Mutating a minibinder against a carboxypeptidase regulatory-like domain protein

The target was a carboxypeptidase regulatory-like domain-containing protein from unclassified Geobacteraceae, and the sequence used may be just one domain of it. Its site was a broad surface of loops, short strands and a helix, mixing charged and nonpolar side chains. The binder was a 63-residue minibinder with four strands and a short helix.

Target sequence: MLVLVCLLAAFSSVASETHLLKAKVTDIEGRPLEGAKLFLYDSPVVRRPADFISSLSNRAGQVQVQLPPGKFWVVARYKVDGKYGPLLPGDRHSGEPFEVDMTGQTVEADFAVADIREIGQKKRAGATEAVRLTGRVLDAEGVPVLNSLVFANRSKDITELPDFVSAWTGNDGRFEVYVASDVTYYVGASRQFPIKFQEGSGRLIEIVCGKIDIAMDINLAVQ

Starting binder sequence: SNIEIYYEKRKGKDDDGNELDVELAYRYDKDTDEEIVYIIFEYDGRRYVASADEAEILISLLD

Structure prediction before any mutation:
Amino acid sequence: MLVLVCLLAAFSSVASETHLLKAKVTDIEGRPLEGAKLFLYDSPVVRRPADFISSLSNRAGQVQVQLPPGKFWVVARYKVDGKYGPLLPGDRHSGEPFEVDMTGQTVEADFAVADIREIGQKKRAGATEAVRLTGRVLDAEGVPVLNSLVFANRSKDITELPDFVSAWTGNDGRFEVYVASDVTYYVGASRQFPIKFQEGSGRLIEIVCGKIDIAMDINLAVQ
Amino acid sequence: SNIEIYYEKRKGKDDDGNELDVELAYRYDKDTDEEIVYIIFEYDGRRYVASADEAEILISLLD
């Protein structure tokens, strides 16, 4: 009886030990981001339900989580709509999981989150600086086009899978796509993906990208 | 043409572990040895497109 009670108490004390992870979540310019969460995994395999999830970061971008001893792999996520699920345009992510070792002292780590399209497209653009193409997709009457996407392709010979695509446009017709600098692109819009670009279905705009971001409107022909 | 395109249906999981149907779309350029992969999926009644680089952030693929 007494030995079992002592063992249970000792086991419970050891099993209940936790250590504090303090983090600050920012945008890529270091400005604090409110409303982000940390997702923490006990292995490097992170595309699964997190083992631990923090509360929301505050106005100073600060967030804390208690973790058991051990190694964890951590990402920060920001969901514009506050809903869980796939990241969507405008949502932000810290990228590669960051390894922390919870050995008994408070651990501090900072996370910068960026737009997932920006991260992915800059990664695919390679070592060159990325150029941001922005604007609106408009119809022949100058009205913003909902549920279209912008593509950028290095060749005039547009296949159904272009080099880069934007997210689908919302009601304001706005698009954003990141492409490699010092490259010429042929840019168009489509209501479909995979795109079905046929002669006469729309116009390609030739854009000579240097290193400076480009604002442009794109007219989508009626299909 | 030196561009090869093919499609594949798979199961994926989002960061919350929800299973979803995905379509992978591959473009291979024989001249440059470049591969571009798109992932096409539906969420909350809407269809989305992500490049493979975005998908590495967003969705785990099941074999």

All structures and outcomes here were computed, and none was confirmed by experiment. Each trial added mutations to the best design so far, called the incumbent, and was compared with it.

Trial 1 made D16L and R27L, which produced much looser predicted binding than the incumbent. Binder Arg27, on the second strand, had formed a salt bridge with target Asp163 and a hydrogen bond to the backbone of target Leu161. Leucine kept only nonpolar contact, with target Glu160 and Leu161. In a binder loop, Leu16 traded a hydrogen bond to the backbone of target Gly85 for contact with target Phe39 and Tyr84. The pose shifted, and the new packing apparently could not replace the polar anchors.

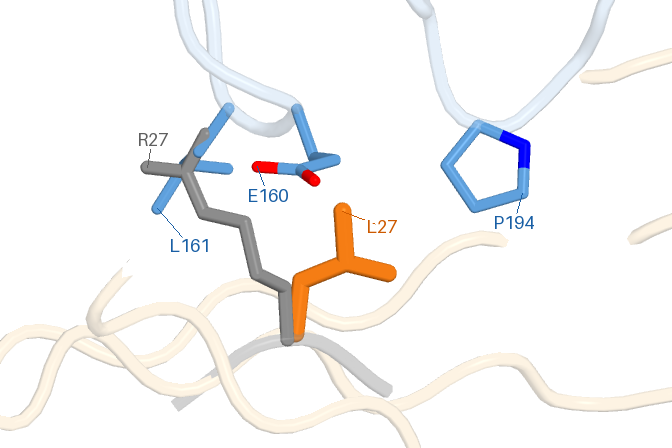
R27L near target Glu160, Leu161 and Pro194, with the old binder laid onto the new pose, the old side chain gray, the new one orange and target residues blue. Only one of the repeated predictions is pictured each time, with dashes for its possible hydrogen bonds; only those that persist from model to model count as bonds in the text.

Trial 2 tested R27V alone, and following it the complex was predicted to be far less stable. The variant could not be placed reliably on the target, leaving no new contacts to read. Valine is short and uncharged and can make neither of arginine's polar bonds. This suggested that binder Arg27 was an anchor, despite the like charge of target Arg154 nearby.

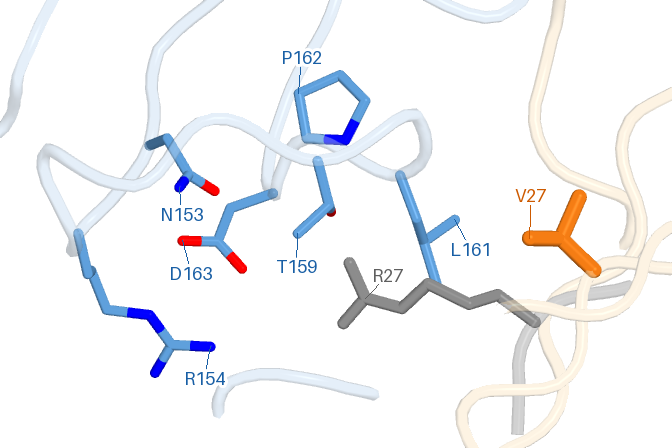
R27V with target Asn153, Arg154, Leu161 and Asp163.

Trial 3 combined Y7R and V49I, which seemed to diminish predicted affinity. On the binder's first strand, Tyr7 had hydrogen bonded to target Glu160 and rested against target Pro194. Arginine made a salt bridge to that glutamate but lost the proline. On the fourth strand, Val49 had touched target Trp168 and Phe193, while isoleucine kept only the latter and showed a backbone hydrogen bond to target Arg117. Lost packing against the rings may have outweighed the polar gains.

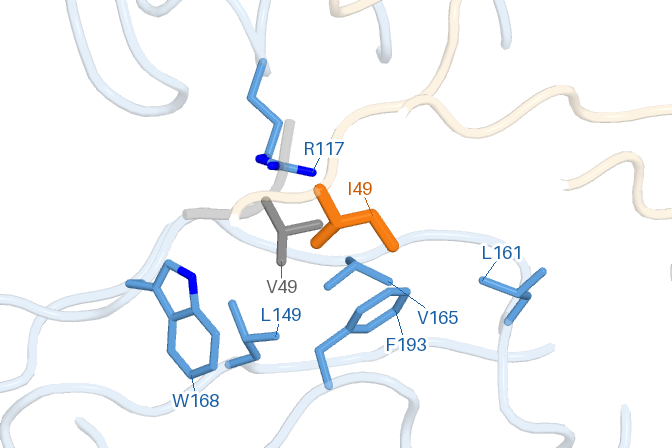
V49I with target Arg117, Trp168 and Phe193.

In trial 4, the R27I, E34L and D53N variant was predicted to engage the target far less strongly than the incumbent did. No dependable bound arrangement emerged. The mutations removed the salt bridges from binder Arg27 to target Asp163 and from binder Glu34 to target Arg154, and neutralized binder Asp53 beside target Arg124. The loss of Arg27 could have been enough, given trial 2, so little could be concluded about the other two.

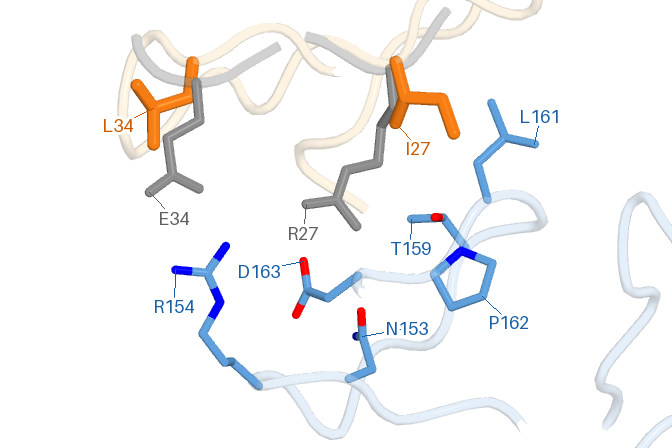
R27I and E34L near target Arg154, Leu161 and Asp163, with the variant laid onto the earlier design's pose.

Trial 5 made Y38F, Y48R and E56Q, and the direction of predicted binding was steeply downward. Binder Tyr38, on the third strand, had nestled against target Leu161, Val165 and Phe193 while hydrogen bonding to the backbone of target Pro162 and Asp163. Phenylalanine, lacking the hydroxyl, lost those bonds and the valine contact. Binder Arg48 still touched target Leu88, and binder Gln56 only grazed target Arg47, where the glutamate had made a backbone hydrogen bond. The hydroxyl was a likely cause, though it was not tested alone.

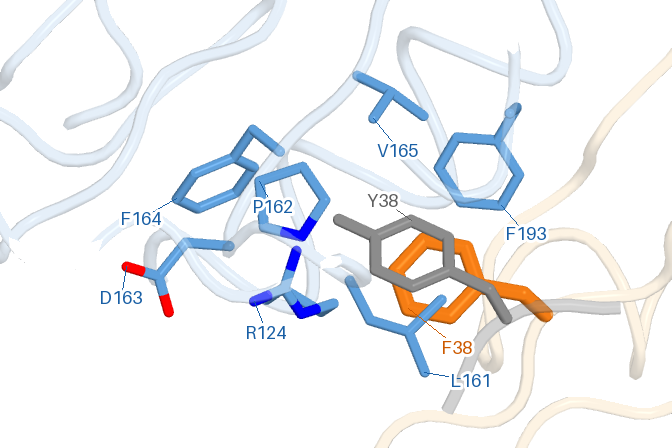
Y38F with target Leu161, Pro162, Asp163, Val165 and Phe193.

Trial 6 brought in G17I, E34P and E54D, which produced much looser binding in the prediction. The complex had no trustworthy geometry. Binder Gly17 had hardly reached target Pro49, but binder Glu34 and Glu54 had formed salt bridges with target Arg154 and Arg117, respectively. Proline in a strand removes a backbone hydrogen bond donor, and isoleucine cannot adopt many of glycine's conformations, so the binder's own fold may have suffered too.

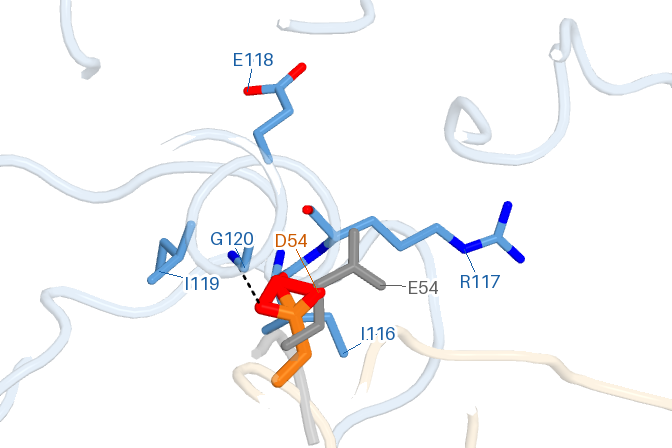
E54D with target Ile116, Arg117 and Gly120.

In trial 7, following Y26D and D53E, the complex was predicted to be more stable. Binder position 26 only brushed target Leu161 with either side chain. In the binder's helix, Asp53 had lain against target Gly120 and Arg124. Glutamate, one carbon longer, also reached target Lys123 and formed a salt bridge with Arg124. Better reach toward this basic helix was the plausible explanation, although Y26D could have contributed. Both mutations passed into the new incumbent.

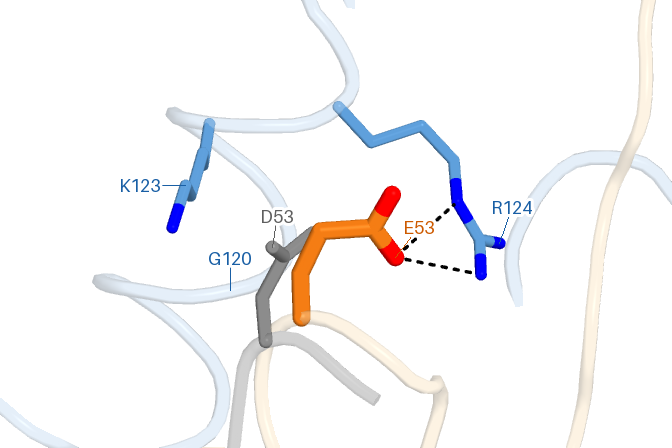
D53E with target Gly120, Lys123 and Arg124.

Trial 8 combined E34R, Y38H and E56Q, which seemed to diminish predicted affinity sharply. At binder position 34, arginine replaced the salt bridge to target Arg154 with a meeting of like charges. The smaller His38 kept only target Leu161, losing the tyrosine's hydrogen bonds and its contact with target Val165 and Phe193. Binder Gln56 lost a salt bridge to target Lys123 and its backbone bond to target Arg47. Charge repulsion and a poorly filled pocket were both reasonable suspects. The trial 7 design stayed in place.

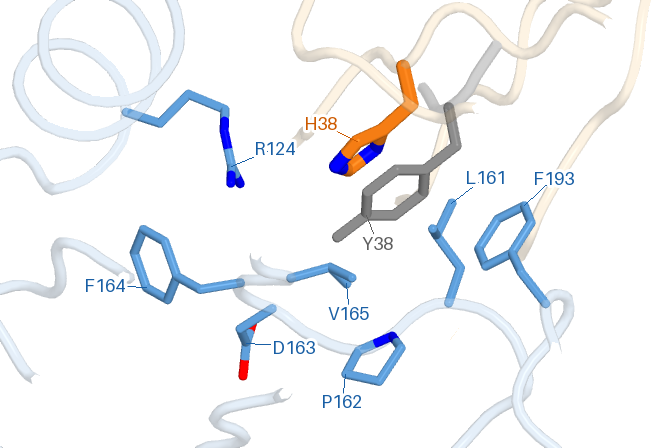
Y38H with target Leu161, Pro162, Asp163, Val165 and Phe193.

In trial 9, the E54D and S60D variant was modelled as engaging the target less strongly than the incumbent did. Binder Glu54 had leaned on target Ile116 and Arg117, and the shorter aspartate made a salt bridge to the arginine but gave up that packing. Binder Asp60 touched target Arg47 much as serine had, without forming a salt bridge. Placing acids near arginines was evidently not sufficient, and side-chain length may have mattered as well.

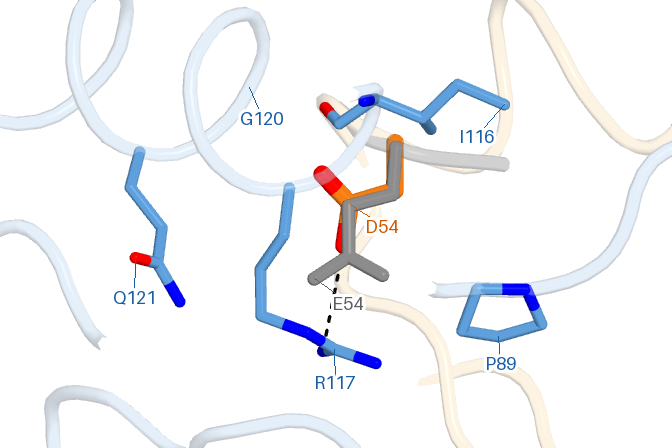
E54D with target Ile116 and Arg117.

Trial 10 made E56Q and I57M, and predicted binding moved in neither direction appreciably. Binder Gln56 lost the salt bridge to target Lys123 but kept its backbone bond to target Arg47. Binder Met57, just past the helix, held on to target Ile116 and Ile119 while losing target His93 and a backbone bond to target Arg47. Unless the two mutations offset each other, the salt bridge was dispensable, which pointed to the other mutations as the cause in trials 5 and 8. Neither was carried forward.

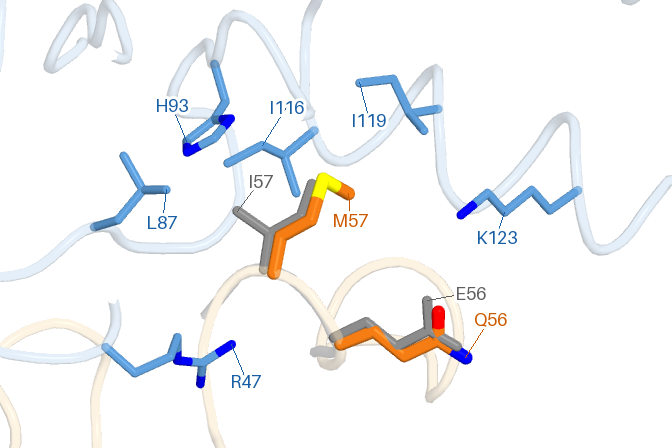
I57M and E56Q with target Arg47, His93, Ile116, Ile119 and Lys123.

Trial 11 tested I40L alone, which produced tighter predicted binding than the incumbent. Both side chains, on the binder's third strand, sat against target Phe193. Elsewhere, binder Ser60 gained a hydrogen bond to target Arg47, and binder Ile36 lost touch with target Asp163. The contacts did not clearly explain the gain, though leucine branches farther from the backbone and may have fitted the ring better. This variant became the incumbent.

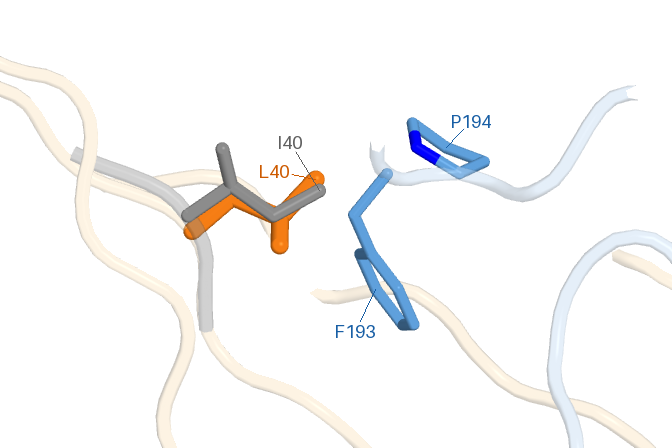
I40L with target Phe193 and Pro194.

In trial 12, following S1M, V49A and E53I, the modelled complex was far less stable. Binder position 1 made no lasting contact before or after. Binder Ala49 still met target Phe193, though with less nonpolar surface to offer. Binder Ile53 retained the contacts along the target helix but could not form the salt bridge to target Arg124. Binder Asp15 also lost its bonds to target Arg47 and Arg48. The missing charge and the smaller side chain could each have contributed.

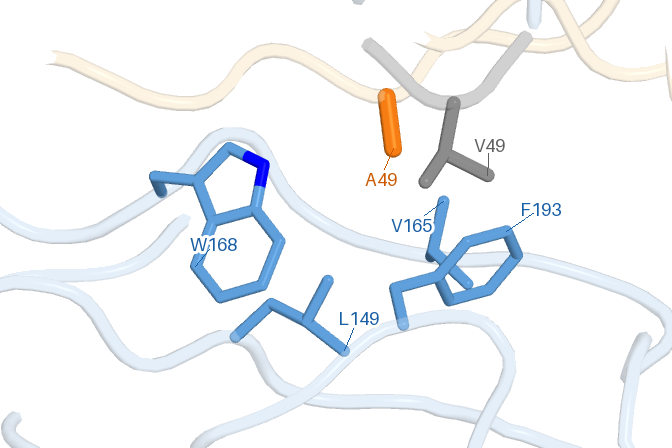
V49A with target Val165, Trp168 and Phe193.

Trial 13 paired D14E with E53D, and the pair seemed to diminish predicted affinity. Binder Glu14, on the first strand, added target Gly85 to an existing contact with target Pro86. Binder Asp53 still lay along the target helix, but the salt bridge to target Arg124 disappeared, as did the bonds from binder Asp15 to target Arg47 and Arg48. This fitted the inference from trial 7 that position 53 needed reach as well as charge.

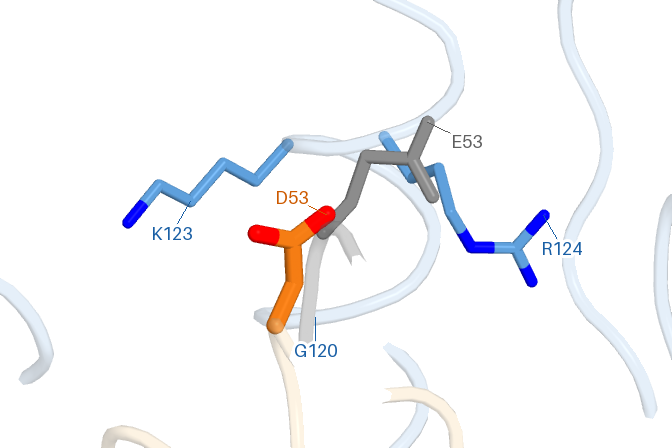
E53D with target Gly120, Lys123 and Arg124.

In trial 14, the K13Y, L40M and E53D variant was predicted to engage the target less strongly than the incumbent did. Binder position 13 had no persistent contact with either side chain, and binder Met40 touched target Pro194 as well as Phe193. Binder Asp53 lost both the salt bridge to target Arg124 and contact with target Lys123, and binder Asp15 again lost its bonds to target Arg47 and Arg48. The recurring pattern supported glutamate at position 53 without isolating its effect.

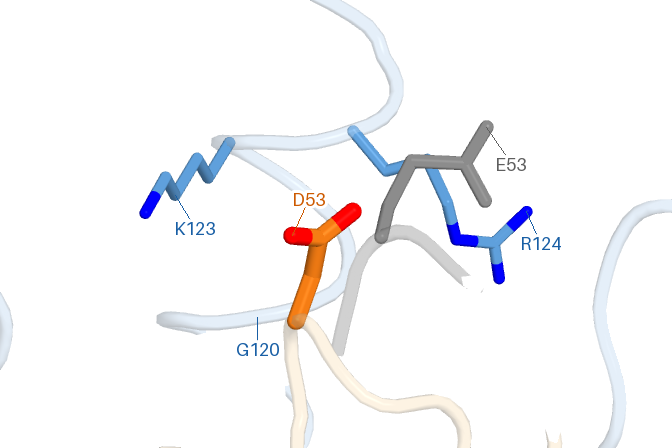
E53D with target Gly120, Lys123 and Arg124.

Trial 15 made I57Y, L58S and S60K in the binder's C-terminal loop, and the direction of predicted binding was upward. Binder Tyr57 kept target Ile119 and reached target His93 and Gly95, giving up target Ile116 and a backbone bond to target Arg47. Binder Ser58 exchanged leucine's contacts with target Leu88, Pro89 and Ile116 for a hydrogen bond to the backbone of target Leu87. Binder Lys60 rested against target Arg47, where serine had hydrogen bonded. A broad ring beside a small polar residue may have suited the target loop, but the credit could not be divided. All three entered the incumbent.

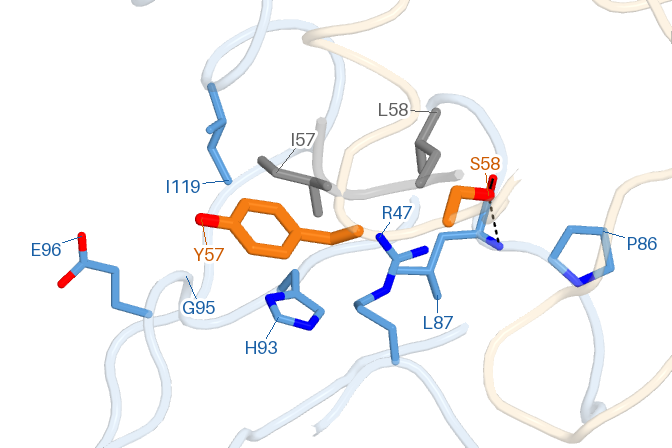
I57Y and L58S with target Leu87, His93, Gly95 and Ile119.

Trial 16 combined S51R and Y57F, which produced much looser predicted binding than the incumbent. Binder Ser51, on the fourth strand, had scarcely met target Arg124. Arginine gained contact with target Phe164 and a hydrogen bond to the backbone of target Asp163, but pressed its positive charge against Arg124. Binder Phe57 kept target His93 while losing target Gly95 and Ile119. Repulsion, reduced packing or both could have been responsible.

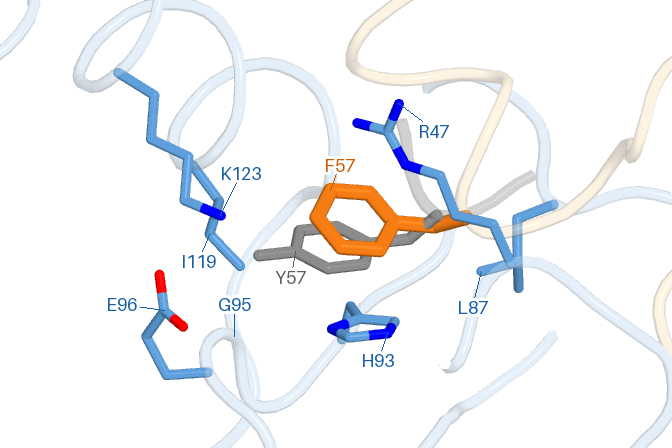
Y57F with target His93, Gly95 and Ile119.

The best design overall was that of trial 15, carrying Y26D, I40L, D53E, I57Y, L58S and S60K. Its interface was modelled with confidence, and its predicted binding was far better than that of the start.

Final binder sequence: SNIEIYYEKRKGKDDDGNELDVELADRYDKDTDEEIVYILFEYDGRRYVASAEEAEYSIKLLD

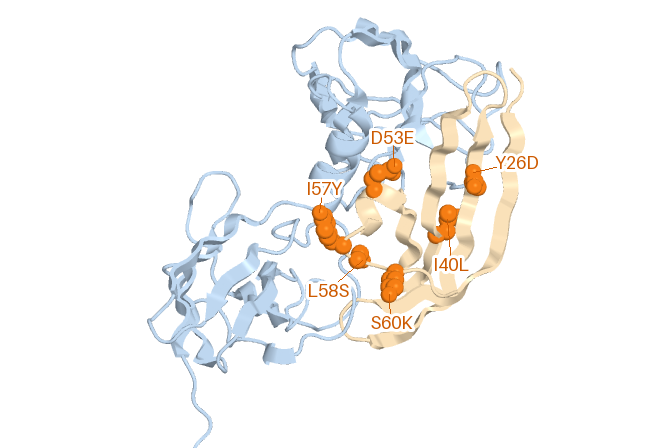
The final complex, with the target pale blue, the binder pale orange and the side chains that differ from the start as orange spheres.

The predictions favored a binder that met the target's Leu161 to Asp163 stretch with Arg27, for charge pairing and a backbone hydrogen bond, and with Tyr38, for both ring and hydroxyl. Around target Phe193 they favored medium nonpolar side chains, Leu40 and Val49. They favored glutamates at binder positions 34, 53 and 54, facing target Arg154, Arg124 and Arg117, respectively, and Tyr57 with Ser58 against the target loop from Leu87 to Gly95. The clearest single-mutation evidence was for Arg27 and Leu40, with the other preferences inferred from combinations. The changes to avoid, by these predictions, were nonpolar replacements for binder Arg27, loss of the Tyr38 hydroxyl, shortened acids in the binder's helix, and new arginines at binder positions 34 or 51, next to the target's own.